Designing a nanobody against a DUF4437 domain-containing protein

The target was a DUF4437 domain-containing protein from Gammaproteobacteria: MKKFILLIASIIFSQALHAADDIKSVVLKEEKKQFVTVMDPIQFADVYGDASTKSYGRFGKFPANFETPMHVHSHGYRAIVVKGLMTNPFGDEKNAPVMKPGSFWSVKAGDNHKTACVSDVSCEFFVYSEHSFDFKVVDEK

The starting nanobody, numbered sequentially along its chain, was: QLQLVESGGGLVQAGGSMRLSCAASRNIIDDEMGWHRQAPGKQRELVAKIYDGKTYYADSVKGRFTISRDNTKNTVYLQMNSLKVEDTAVYYCAAIEPKSMNPYWGQGTQVTVSS

This is the structural model for those sequences.
């Protein structure tokens, strides 16, 4: 008689037991933002979380007329334009919509894209994700 | 995670020299390392940075300050010569992790330059 019964009791809850978020009640006033250049000329001002290992929210700032190289992320994010005019072309898109303040965009993990400030004034956006952030430049051909 | 601990700050007369050190809790060979400073009531400003063998200096310190690193000790230095009263600030060591674009900061060390 083989003991098949032993396998039943061990398959329990492998589920993520921990769904608690790390969001705290906070107000960050405009003048309290602390932008730091994290990859010249890209700046971030952190608000919550930790982009290196977990969920995060932070303001990003681009100088006027700046475009990132083509890149991908291991995890997606969502963003809202706060200041200036921005674009976010995917792949080889030529006529990406111009996003004014209040516009939203999102990026799926693995999607090739660029992000640009297309105004003559600097751009600012708020970016957030439930997952960590990375930045991997993609070779262009 | 990365922890940074600054040391070497204090009081110095104008025209003097001082060296700041920043000890990192892990290997920092692939990180952009830098020094920032913040005077009371002012925004934090970049002073010097070093990444991939290249250095940058703010115009206000160029020719007077030198950033260097010793990867075998996981330590970054700021040599400050010809100090001026306007160099008075809290100096912060910073590391930027390239993959995440995530900054890490030390606790800061006070540098006070007296006339």
């Amino acid at each position: 008689m083989k003991k098949f019964i032993l396998l039943i009791a061990s398959i329990i809850f492998s589920q993520a037991l921990h769904a608690a978020d790390d969001i705290k009640s906070v107000v960050l006033k405009e003048e309290k933002k602390q932008f730091v250049t994290v990859m010249d000329p890209i700046q971030f001002a952190d608000v919550y979380g930790d982009a290196s290992t977990k969920s995060y929210g932070r303001f990003g700032k681009f100088p006027a007329n700046f475009e990132t190289p083509m890149h991908v992320h291991s995890h997606g994010y969502r963003a809202i334009v706060v200041k200036g005019l921005m674009t976010n072309p995917f792949g080889d898109e030529k006529n990406a919509p111009v996003m004014k303040p209040g516009s939203f965009w999102s990026v799926k993990a693995g999607d090739n894209h660029k992000t640009a400030c297309v105004s003559d004034v600097s751009c600012e956006f708020f970016v957030y994700s439930e997952h960590s952030f990375d930045f991997k430049v993609v070779d262009e051909k | 995670q990365l922890q940074l601990v600054e040391s070497g700050g204090g009081l110095v007369q104008a025209g003097g020299s001082m060296r700041l050190s920043c000890a990192a809790s892990r290997n920092i060979i692939d990180d952009e390392m830098g020094w920032h400073r913040q005077a009371p009531g002012k925004q934090r400003e970049l002073v010097a940075k070093i990444y991939d063998g290249k250095t940058y200096y703010a115009d206000s310190v160029k020719g007077r300050f030198t950033i260097s690193r010793d990867n075998t000790k996981n330590t970054v230095y700021l040599q400050m010569n010809s100090l001026k009263v306007e160099d008075t600030a809290v100096y912060y060591c910073a590391a930027i992790e390239p993959k995440s674009m995530n900054p890490y900061w030390g606790q800061g060390t006070q540098v006070t330059v007296s006339s």

All structures and outcomes described here were predicted by computation, and none was measured.

The first mutant, with leucine in place of Pro98 in the binder's CDR3 loop, was predicted to bind better. Proline had made no lasting contact, whereas leucine grazed the target's Val38 and Met39. Extra hydrophobic cover or a freer backbone may have helped, and this became the working design.

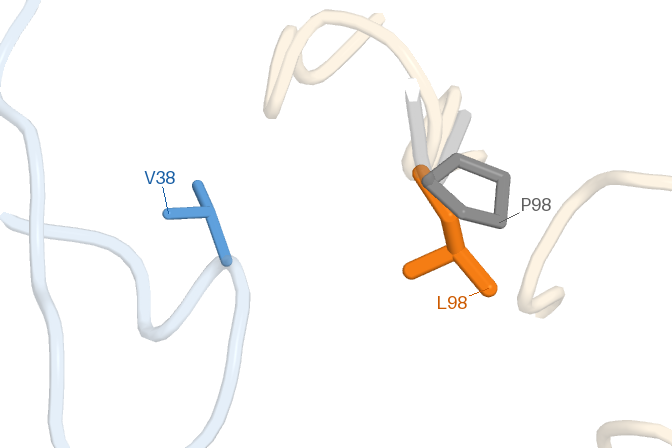
Leucine (orange) in place of Pro98 (gray), with target Val38 (blue). Dashes in these pictures mark polar contacts in a single prediction; the description keeps to bonds found in a majority of the models.

With valine in place of Met101, predicted affinity fell sharply. Methionine had nestled against the target's Val38, Met39, Phe44, Phe133 and Phe135, its backbone hydrogen-bonded to Arg58. The mutant could not be placed reliably; short, branched valine presumably failed to fill that hydrophobic pocket.

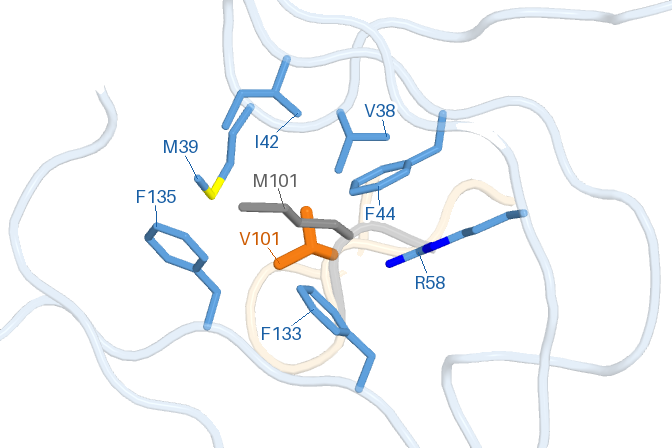
Valine in place of Met101, with target Met39, Phe44, Phe133 and Phe135.

Histidine in place of Lys99 diminished modelled binding. Both residues made the same backbone-to-backbone hydrogen bond with the target's Phe135, so the contacts did not explain the loss.

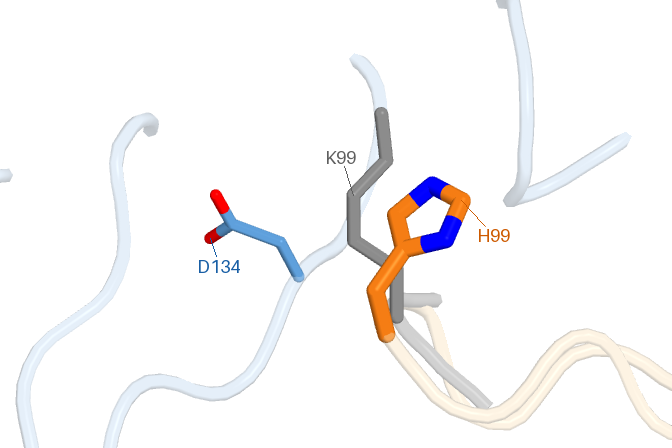
Histidine in place of Lys99, with target Asp134.

Modelled with aspartate in place of Asn102, the nanobody seemed a far weaker binder. Asparagine had hydrogen-bonded to the target's Asp50 and rested against Ser52. No dependable complex emerged for the mutant, plausibly because its new negative charge repelled Asp50.

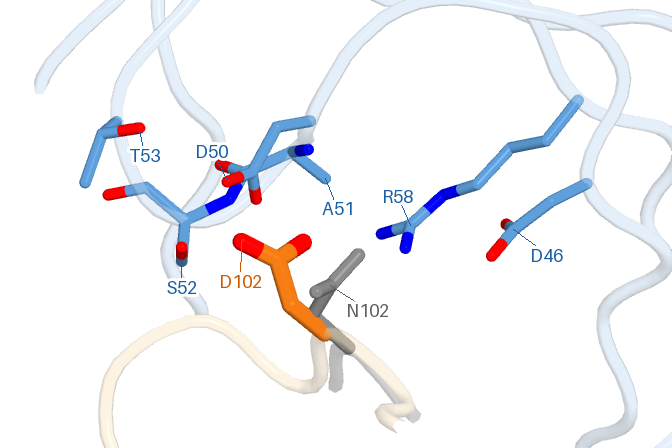
Aspartate in place of Asn102, overlaid on the earlier pose, with target Asp46, Asp50 and Ser52.

Putting threonine in place of Asn102 brought a predicted improvement. Threonine stayed against the target's Ser52 but gave up the bond to Asp50, so the gain may have come from its branched shape steadying the loop. The swap joined the working design.

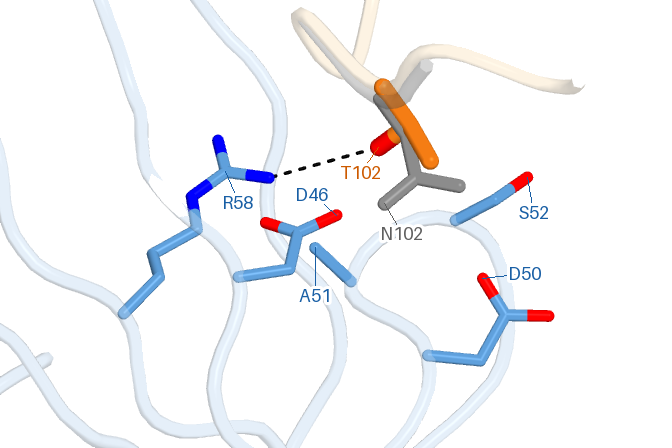
Threonine in place of Asn102, with target Asp50, Ser52 and Arg58.

The mutant with aspartate in place of Pro103 was expected to bind much worse. Proline had lain against the target's Val36 and Val38, and without it no convincing arrangement was found. A carboxylate probably suited these nonpolar neighbors poorly, and the ring's rigidity was also lost.

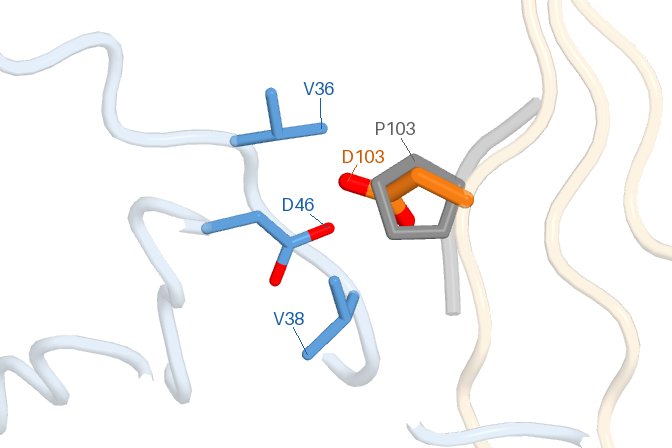
Aspartate in place of Pro103, overlaid on the earlier pose, with target Val36, Val38 and Asp46.

With valine in place of Ile96 and glycine in place of Lys99, computed affinity dropped steeply. Isoleucine had touched the target's Val38, and lysine's backbone had paired with that of Phe135, but the mutant's position was uncertain. Glycine may have loosened the loop, although this pair could not assign blame.

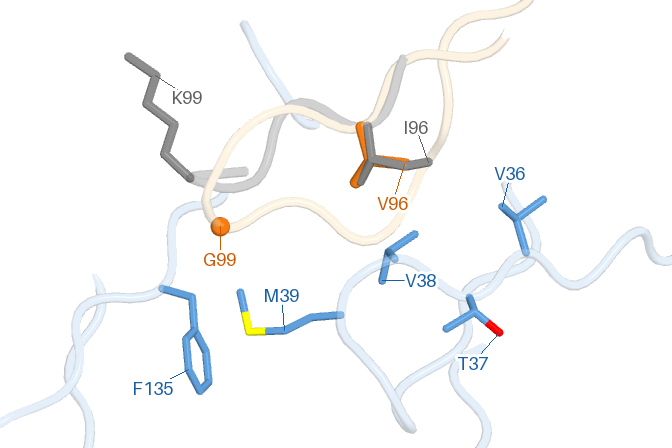
Valine and glycine in place of Ile96 and Lys99, overlaid on the earlier pose, with target Val38 and Phe135.

Leucine in place of Ile96 greatly diminished predicted binding. Where isoleucine had leaned on the target's Val38, leucine gave no trustworthy complex. Since the two are equal in size, branching next to the backbone seemed to matter.

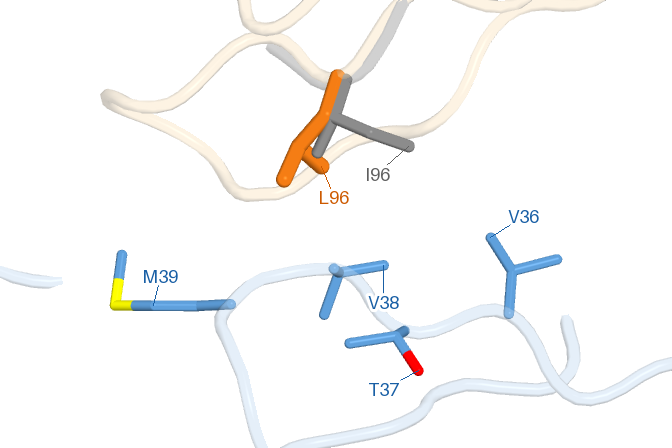
Leucine in place of Ile96, overlaid on the earlier pose, with target Val36 and Val38.

Modelled with serine in place of both Glu97 and Thr102, the nanobody appeared to bind more weakly. Position 97 lost its hydrogen bond to the target's Ser52, while position 102 traded contact with Ser52 for a hydrogen bond to the target's Arg58. The new bond apparently did not compensate, but either swap could have been responsible.

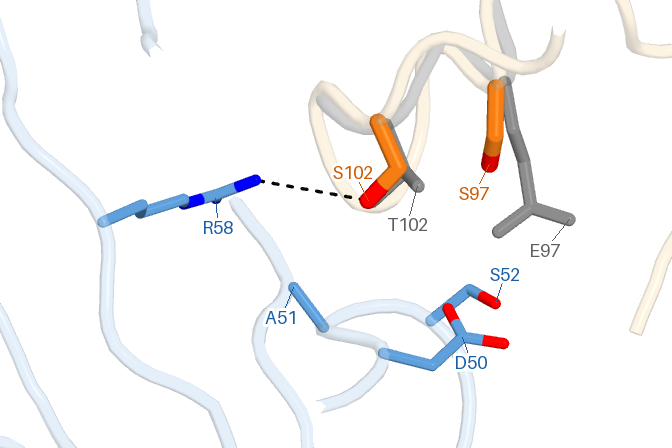
Serines in place of Glu97 and Thr102, with target Ser52 and Arg58.

Putting glutamate in place of Ser100 and phenylalanine in place of Tyr104 brought a large predicted decline. Ser100 had sat against the target's Ser52, its backbone bonded to Arg58, and Tyr104 had hydrogen-bonded to the target's Asp50 and Ser52. The mutant had no reliable placement. Crowding by glutamate, loss of the tyrosine hydroxyl, or both could have accounted for this.

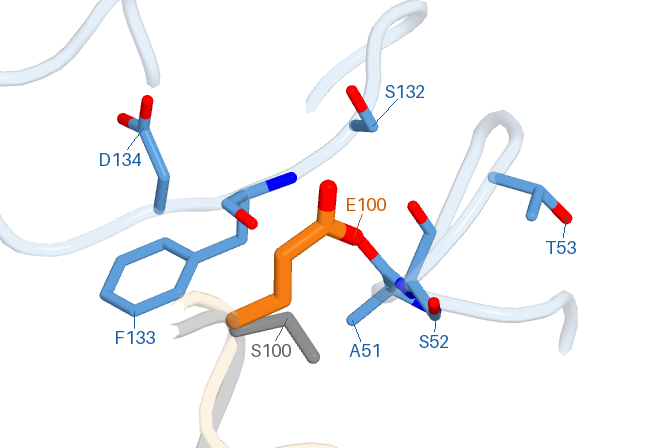
Glutamate in place of Ser100, overlaid on the earlier pose, with target Ser52, Phe133 and Asp134.

The mutant with leucine in place of Asp31 and asparagine in place of Thr102 was predicted to bind about equally well. Position 31, in CDR1, made no stable contact either way. Asparagine kept touching the target's Ser52, met Ala51 and hydrogen-bonded to its backbone, while binder Pro103 reached target Asp46. These additions brought no evident benefit, and the working design stood.

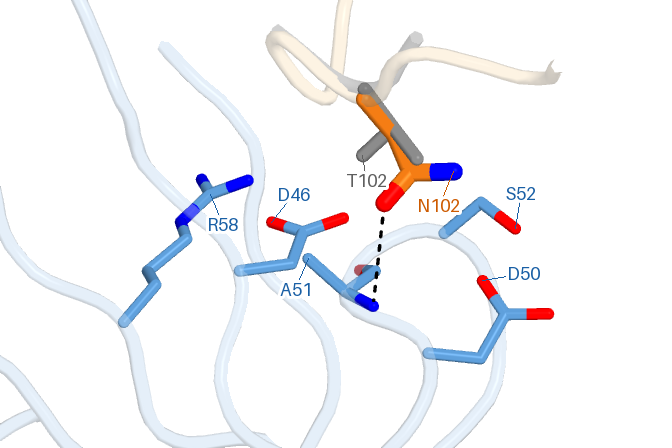
Asparagine in place of Thr102, with target Asp46, Ala51 and Ser52.

With threonine in place of Glu97 and arginine in place of Tyr104, computed affinity was maintained. Position 97 lost its bond to the target's Ser52. Arginine preserved tyrosine's hydrogen bond to that serine and formed a salt bridge with target Asp50, while binder Lys99 met target Asp134. Arginine thus seemed a workable partner for this acidic loop, though neither swap was kept.

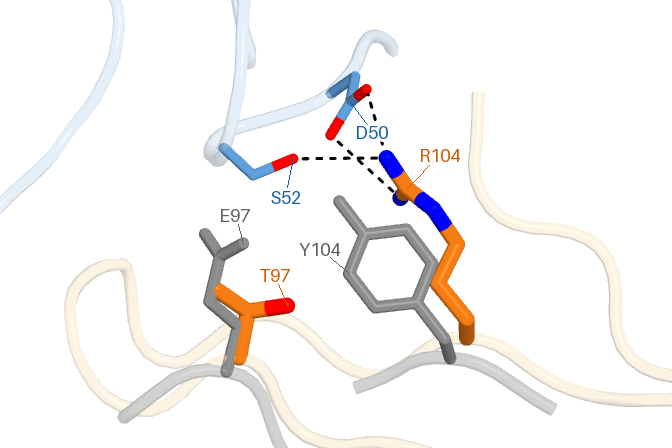
Threonine and arginine in place of Glu97 and Tyr104, with target Asp50 and Ser52.

Methionine in place of Thr102 reduced expected binding. It extended beyond the target's Ser52 to touch Asp46 and Asp50, probably covering charged groups with a side chain that could not replace their bonds to water.

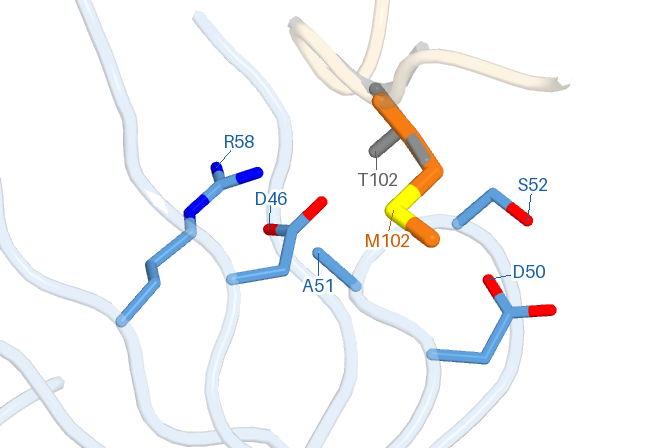
Methionine in place of Thr102, with target Asp46, Asp50 and Ser52.

Modelled with tyrosine in place of Pro103, the nanobody looked a much weaker binder. Proline's fit against the target's Val36 and Val38 gave way to an ill-defined complex. With aspartate and tyrosine both faring badly, the position seemed to need proline's compactness or backbone constraint.

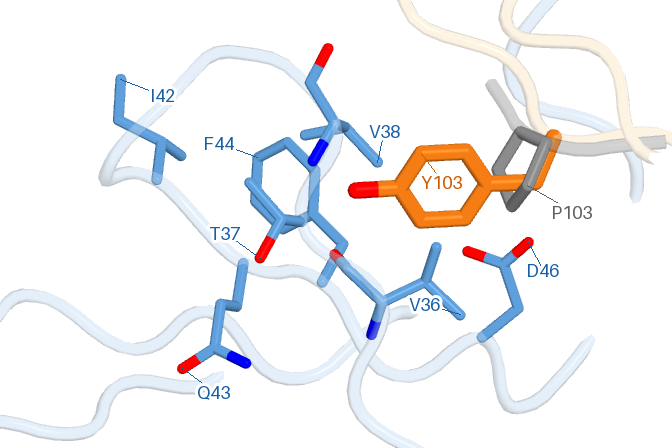
Tyrosine in place of Pro103, overlaid on the earlier pose, with target Val36, Val38 and Phe44.

Putting leucine in place of Asp31 and aspartate in place of Glu97 improved predicted binding. Position 31 still had no regular partner, and the shorter aspartate only brushed the target's Ser52, to which glutamate had hydrogen-bonded. Elsewhere, binder Thr102 gained a hydrogen bond to that serine's backbone, and binder Arg44 and Pro103 met target Gln34 and Asp46, respectively. The shorter acid may have let the loop settle, but neither swap was tested alone. Both entered the working design.

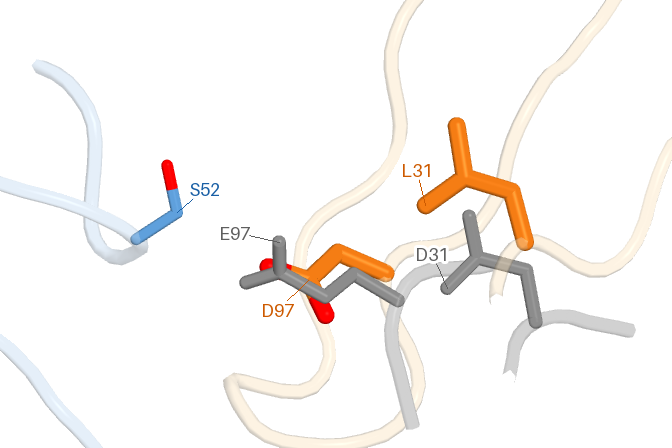
Leucine and aspartate in place of Asp31 and Glu97, with target Ser52.

The mutant with only valine in place of Ile96 was expected to bind about as well. Valine held the target's Val38 but lost Val36, while binder Pro103 and Trp105 picked up target Val38 and Gln34, respectively. Valine branches like isoleucine, and its tolerance cast suspicion on glycine in the earlier pair, although the working design had since changed. Isoleucine was retained.

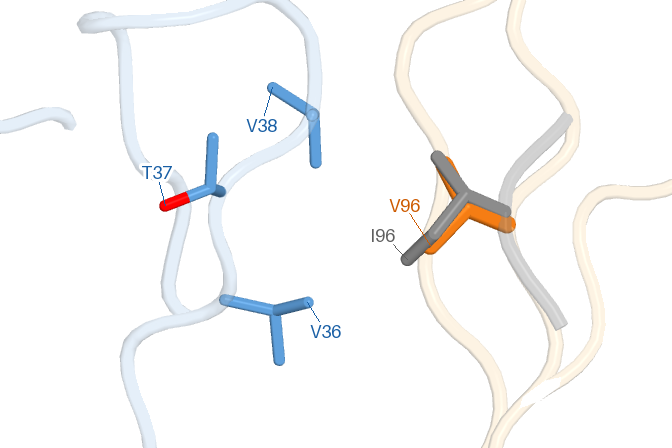
Valine in place of Ile96, with target Val36, Thr37 and Val38.

With asparagine in place of Tyr104, predicted affinity decreased. Asparagine was apparently too short to reach tyrosine's partners, the target's Asp50 and Ser52. Binder Arg44 also lost target Gln34, and binder Thr102 exchanged its bond to Ser52 for simple contact. A new contact between binder Met101 and target Ile42 did not rescue the mutant.

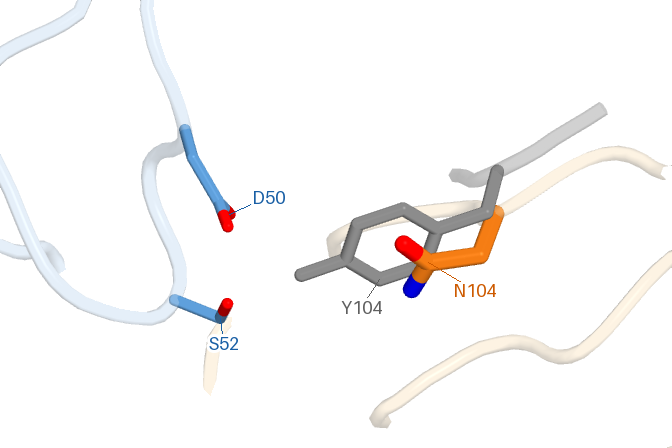
Asparagine in place of Tyr104, with target Asp50 and Ser52.

The best design carried Leu31, Asp97, Leu98 and Thr102. Its interface was confidently modelled, and it was predicted to bind far better than the starting nanobody: QLQLVESGGGLVQAGGSMRLSCAASRNIIDLEMGWHRQAPGKQRELVAKIYDGKTYYADSVKGRFTISRDNTKNTVYLQMNSLKVEDTAVYYCAAIDLKSMTPYWGQGTQVTVSS

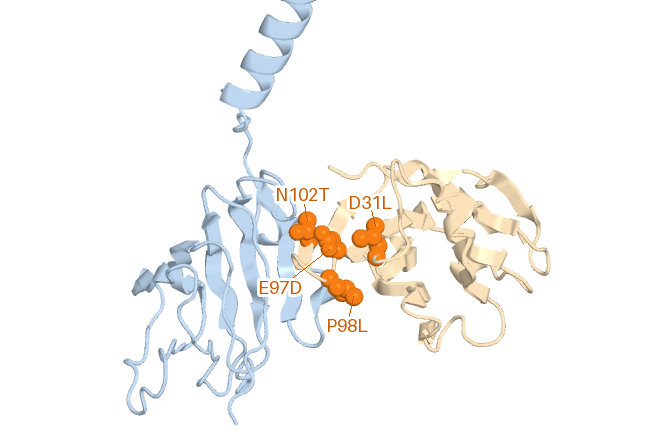
The final complex, with the target pale blue, the binder pale orange and the changed side chains as orange spheres.

The predictions favored a binder whose CDR3 served both the target's hydrophobic strands and its polar loop. On the hydrophobic side, binder Met101 supplied a long, flexible side chain for the pocket lined by target Phe44, Phe133 and Phe135. Isoleucine or valine at binder position 96, with Pro103 and framework Trp105, covered target Val36 and Val38, and leucine was preferred to proline at 98.

On the polar side, the predictions favored small residues, binder Ser100 and Thr102, beside target Ser52 and Arg58, and a long hydrogen-bond donor at 104, tyrosine or possibly arginine, for target Asp50. Framework Arg44 engaged target Gln34, and binder Asp97 and Leu31 were favored as a pair. The swaps to avoid, by these predictions, were leucine at 96, histidine and perhaps glycine at 99, valine at 101, aspartate or methionine at 102, aspartate or tyrosine at 103, asparagine at 104, and glutamate at 100 combined with phenylalanine at 104.